The target was NinG, a recombination protein from Betaproteobacteria, although the sequence used may represent just one domain.

Target sequence: MFLFFGCVTCSLETIPQLTKRAQTAFNAYIRLRDKYLPYISCGNPLPDRPNGYDAGHYRSVGSAPNLRFNENNCHVQCKHCNNYLSGNHVQYRIGLISRIGQSAVEDLESDNEPKHYTKDDLRDLEKYYKKKRASYDREI

The starting design was a 90-residue minibinder: DQDYFQELNRFFRKAMERVLKFAKSPKDKRKARKEGTKIYRLIKKKKLSRKEEKQLLKELKKAIKEAKKSKTSPKKALAKIPKKLKKAIK

The site on the target took in a helix end and the loop after it (L32 to P38), the stretch from G43 to D48, a patch from I97 to A104, and the tail from Y136 to I140. The binder faced it with its first two helices. All structures and binding outcomes here were computed, with no measured affinity behind them. Each trial made one substitution in the working design, the best so far.

## Trial 1: R13→L

R13→L, in helix 1, was predicted to impair binding severely. The arginine had only grazed target R33, Y36 and Y136, yet with leucine the binder could not be placed reliably. Such faint contacts did not explain so large a loss.

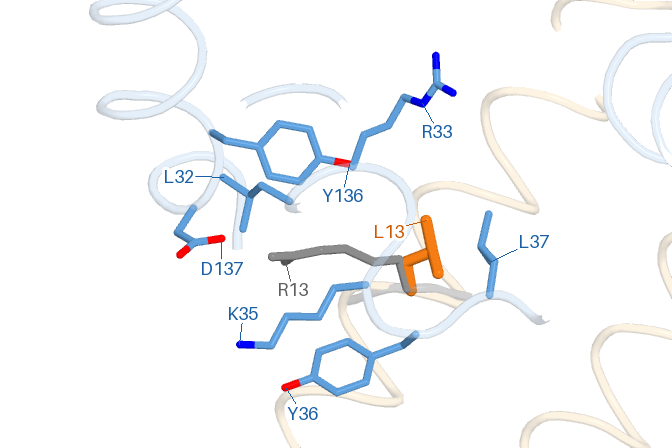
R13→L laid onto the earlier design's pose near target R33, Y36 and Y136, with the old side chain gray, the new one orange and target residues blue. These views use one predicted model apiece and draw its polar contacts as dashes; the discussion ignores those that don't recur across predictions.

## Trial 2: N9→L

With N9→L in helix 1, predicted binding was much weaker. Asparagine had hydrogen-bonded to the backbone of target R99, which leucine's side chain cannot do, and the leucine merely brushed target L37. Binder Q6 picked up a bond to that backbone, but binder Q2 and F5 lost contacts around target I100, G101 and A104, suggesting that the helix had shifted.

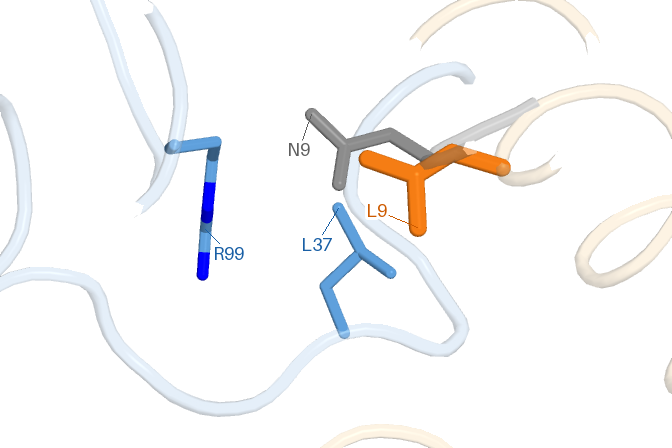
N9→L beside target L37 and R99.

## Trial 3: K34→M

K34→M, in helix 2, left predicted binding about the same and was not kept. Both side chains lay at the fringe of the interface, scarcely reaching target P45, so the charge probably mattered little.

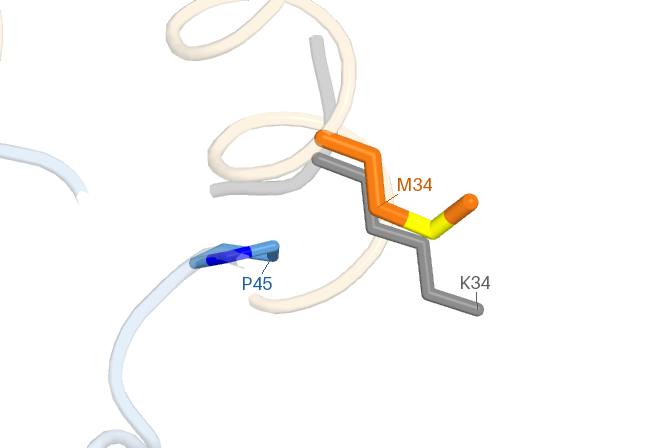
K34→M near target P45.

## Trial 4: R33→K

The helix 2 substitution R33→K was computed to be strongly unfavorable. The binder's arginine had hydrogen-bonded to the backbone of target K35, rested against Y36 and D48, and formed a salt bridge with D48. Lysine kept the salt bridge, but lost the packing and bonded to the backbone of target L46 instead. Charge alone was apparently insufficient without arginine's broad, flat guanidinium group.

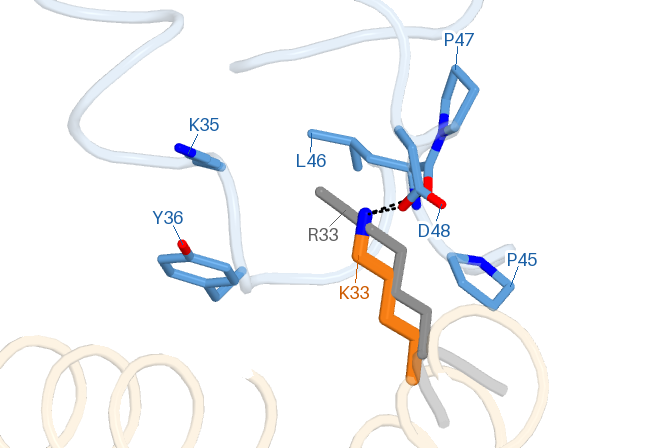
R33→K among target K35, Y36, L46 and D48.

## Trial 5: E17→Q

Predicted binding hardly moved with E17→Q in helix 1, and the glutamate stayed. Glutamine preserved the contact with target Y36, reached I140 and removed a negative charge near target D137. Any benefit may have been offset elsewhere, as binder Y40 lost its packing against target R99.

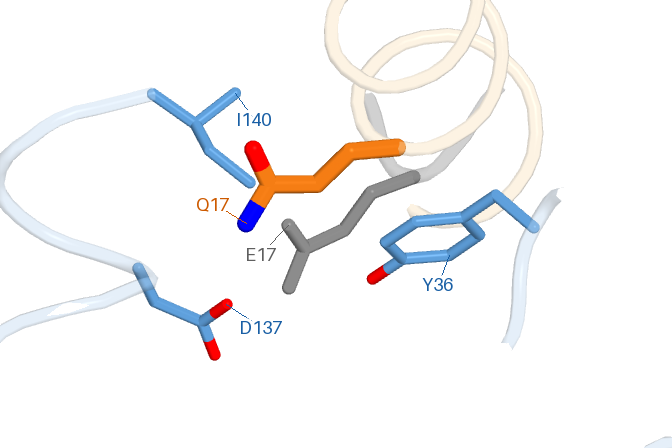
E17→Q with target Y36, D137 and I140.

## Trial 6: K29→R

K29→R, in helix 2, was predicted to strengthen binding and entered the working design. Both residues lay against target D48 and formed a salt bridge with it, so no new contact accounted for the gain. Arginine can engage a carboxylate through two nitrogens at once, which may have made the pairing firmer.

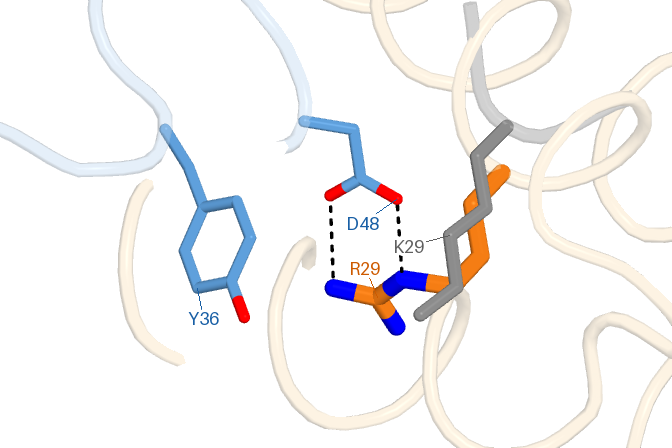
K29→R near target Y36 and D48.

## Trial 7: V19→L

V19→L, in helix 1, was computed to be favorable and was carried forward alongside R29. Neither residue made lasting contact with the target, so the interface offered no explanation. Leucine suits a helix better than β-branched valine does, and it may have steadied the binder's own fold.

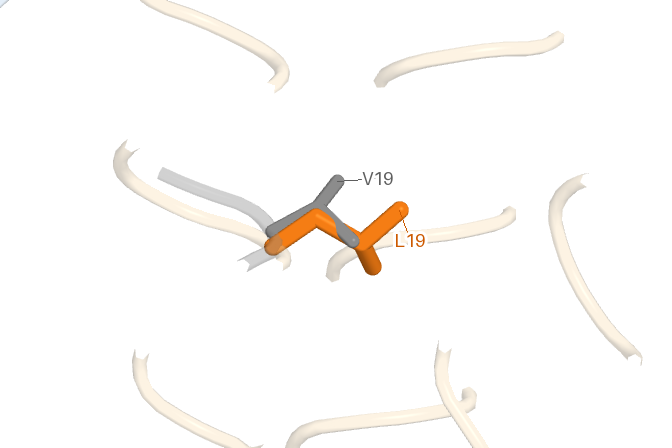
V19→L, with no target residue close enough to be drawn.

## Trial 8: R13→I

Predicted binding was far weaker with R13→I. In the current working design, binder R13 was modelled as much more engaged than at the start. It hydrogen-bonded to the backbones of target L32 and R33, lay against target R33, Y36 and Y136, and formed a salt bridge with D137. Isoleucine could supply none of those polar interactions, which probably explained why no dependable complex emerged.

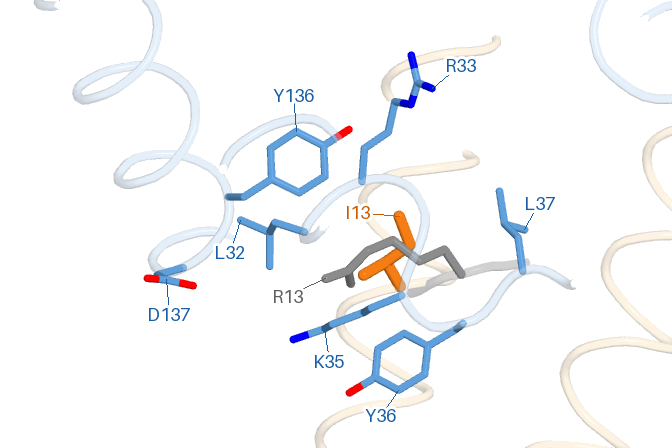
R13→I among target L32, R33, Y36, Y136 and D137.

## Trial 9: Y4→H

Y4→H, in helix 1, was predicted to weaken binding greatly. Neither side chain touched the target consistently, but other contacts rearranged. Binder Q6 and N9 gained contacts along target S98 to I100, while binder F5 lost target R99 and binder R33 lost its packing against target Y36 and D48. The effect seemed indirect, perhaps acting through the seating of helix 1.

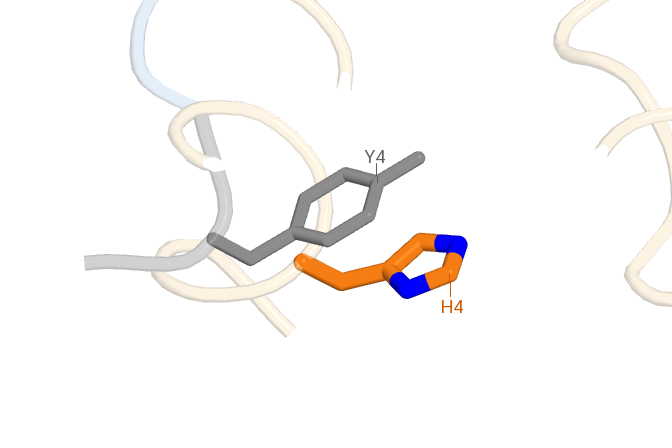
Y4→H, with no target residue near enough to appear.

## Trial 10: R41→N

R41→N, in helix 2, was computed to be roughly neutral and was set aside. Asparagine preserved arginine's hydrogen bond to the backbone of target G43, suggesting that neither length nor charge was essential. Elsewhere, binder R33 gained contact with target P47, and binder K44 lost its hydrogen bond to the backbone of target S98.

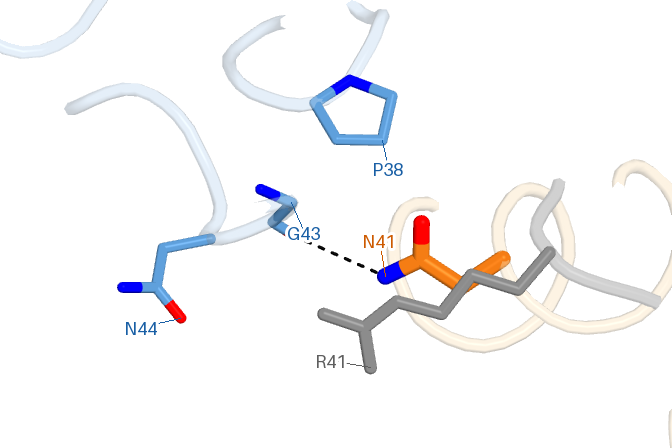
R41→N near target P38, G43 and N44.

## Trial 11: R13→L

R13→L, now in the design carrying L19 and R29, was again computed to be highly unfavorable. Arginine's bonds to the backbones of target L32 and R33 and its salt bridge to D137 had no counterpart in leucine, and the binder's position became uncertain. A hydrocarbon side chain seemed ill suited to these polar partners.

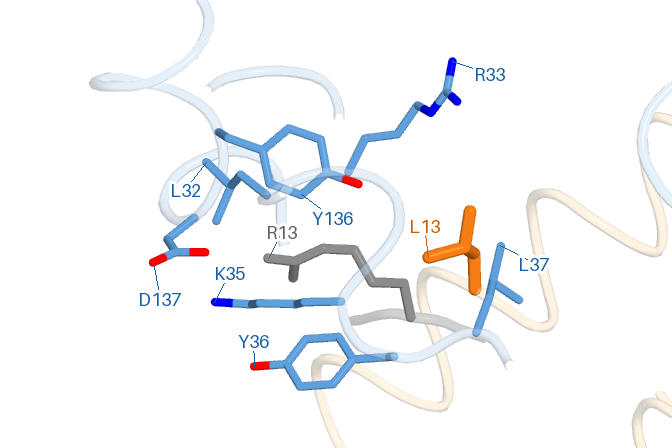
R13→L beside target L32, R33, Y36, Y136 and D137.

## Trial 12: N9→S

N9→S was predicted to impair binding sharply. Asparagine had been touching target L37 as well as bonding to the backbone of R99, whereas serine yielded no trustworthy arrangement of the complex. Serine can form hydrogen bonds but may have been too short. Together with the leucine result, this suggested a need for both polarity and reach.

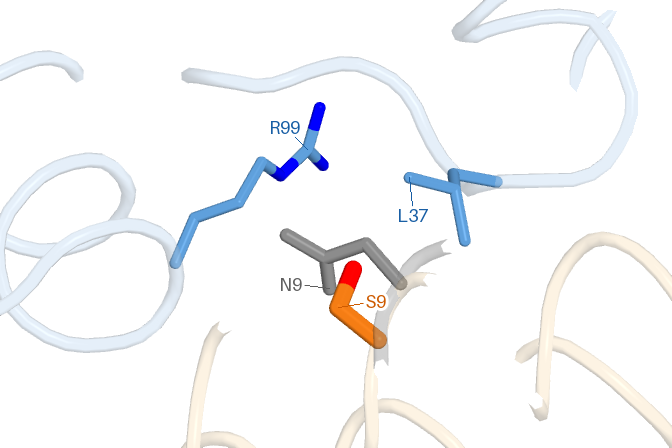
N9→S with target L37 and R99.

## Trial 13: R13→F

With R13→F, predicted binding was much weaker. An aromatic ring might in principle pack against target Y36 and Y136, as arginine had, but no reliable binding position was found. Bulk apparently could not replace the backbone hydrogen bonds and the pairing with target D137.

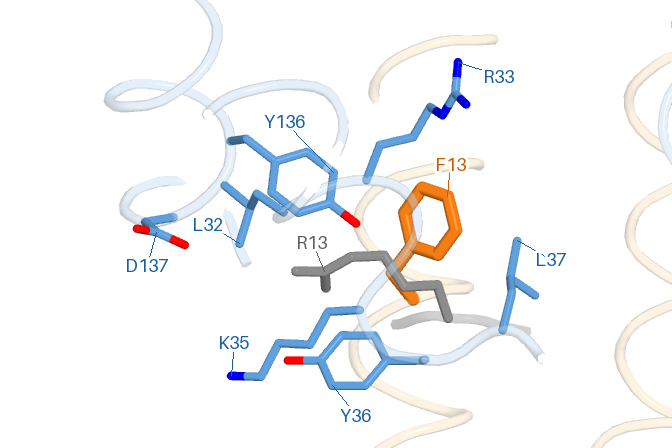
R13→F near target R33, Y36, Y136 and D137.

## Trial 14: T37→V

T37→V, in helix 2, made little difference to predicted binding and was not adopted. Valine, similar in shape to threonine, sat against the same target prolines, P38 and P45, so the hydroxyl seemed dispensable. Binder Q2, E17 and K34 gained contacts with target D107, K35 and P45 respectively, while binder R33 lost its packing against D48.

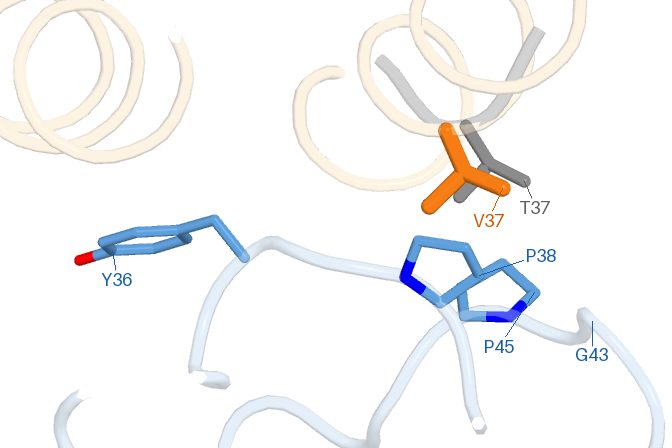
T37→V beside target P38 and P45.

## Trial 15: K44→Y

K44→Y, in helix 2, was predicted to weaken binding markedly. Tyrosine still rested against target S98 but lacked lysine's hydrogen bond to its backbone, and binder E17 gained contact with target I140. That bond had also vanished in trial 10 without evident cost, so the ring's bulk or the lost charge may have mattered more.

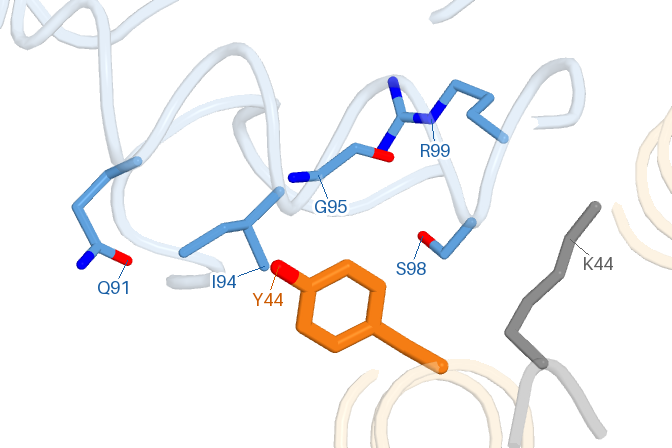
K44→Y near target I94, S98 and R99.

## Trial 16: R33→H

The binder substitution R33→H was computed to be very unfavorable. The complex could no longer be modelled with confidence. Histidine is shorter than arginine and mostly uncharged, so it probably could not span the backbone of target K35, the ring of Y36 and the carboxylate of D48.

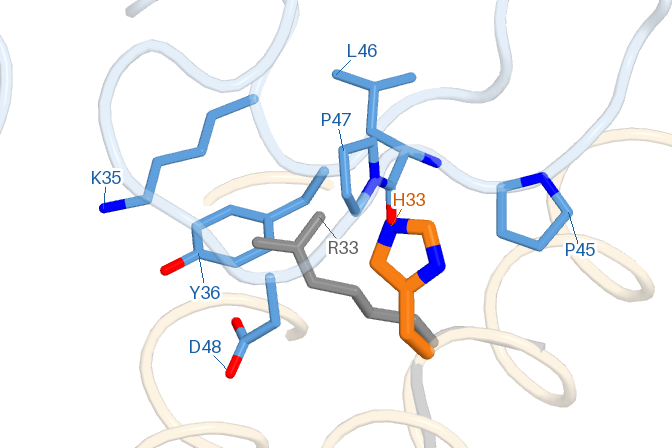
R33→H laid onto the earlier design's pose, near target K35, Y36 and D48.

## Trial 17: F5→Y

Predicted binding was essentially unchanged by F5→Y in helix 1, so phenylalanine remained. Tyrosine covered the same target residues, R99, I100 and G101, and also touched S98. The shared ring presumably did the work, with room to spare for a hydroxyl.

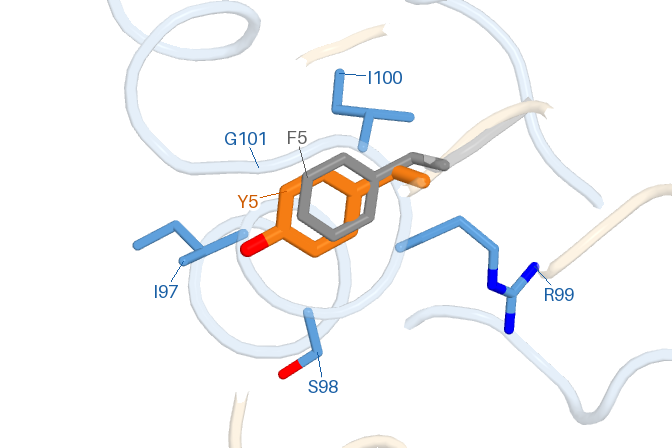
F5→Y against target S98, R99, I100 and G101.

## Trial 18: R13→K

R13→K was predicted to impair binding heavily. Lysine kept the hydrogen bond to the backbone of target R33 and touched L37, but lost the bond to L32, the packing against Y36 and Y136, and the salt bridge with D137. Its charge instead sat near the positive target R33. Binder K14 and R33 also lost contact with target I140 and Y36 respectively. Like the hydrophobic replacements, this pointed to a need for the guanidinium group itself.

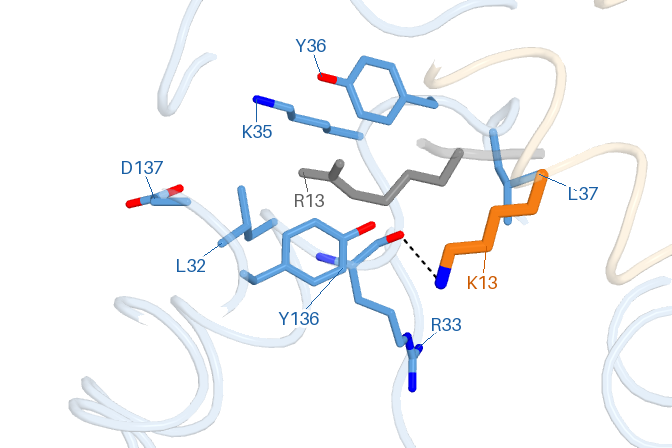
R13→K among target L32, R33, Y36, L37 and D137.

## What the target wants from a binder

The best design overall carried K29→R and V19→L. Its predicted binding was stronger than the starting design's, and its interface was modelled with confidence.

Final sequence: DQDYFQELNRFFRKAMERLLKFAKSPKDRRKARKEGTKIYRLIKKKKLSRKEEKQLLKELKKAIKEAKKSKTSPKKALAKIPKKLKKAIK

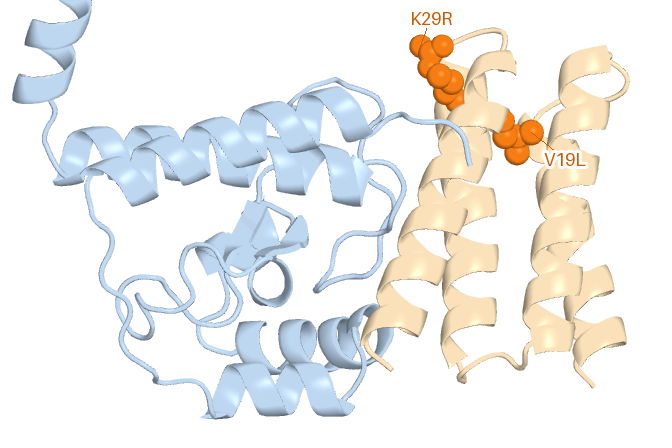
The whole final complex, with the target pale blue, the binder pale orange and the side chains that differ from the start as orange spheres.

The predictions favored arginine at three binder positions. R13 joined the backbones of target L32 and R33 to D137, binder R33 spanned target K35, Y36 and D48, and R29 paired with D48 as well. Lysine fared worse at all three. The predictions also favored asparagine at binder position 9, bonded to the backbone of target R99, and lysine over tyrosine at 44, beside target S98.

Binder position 5 accepted either aromatic residue tried, 37 accepted threonine or valine, and 17, 34 and 41 each tolerated a change of charge. Binder F12, M16, L20 and Y40 covered target Y36 to P38 but went untested. Away from the interface, leucine was preferred at 19 and tyrosine at 4.

The predictions argued against replacing binder R13 or R33, even with another positive residue, against a hydrophobic or shorter side chain at 9, and against assuming that a residue with no target contact was free to change.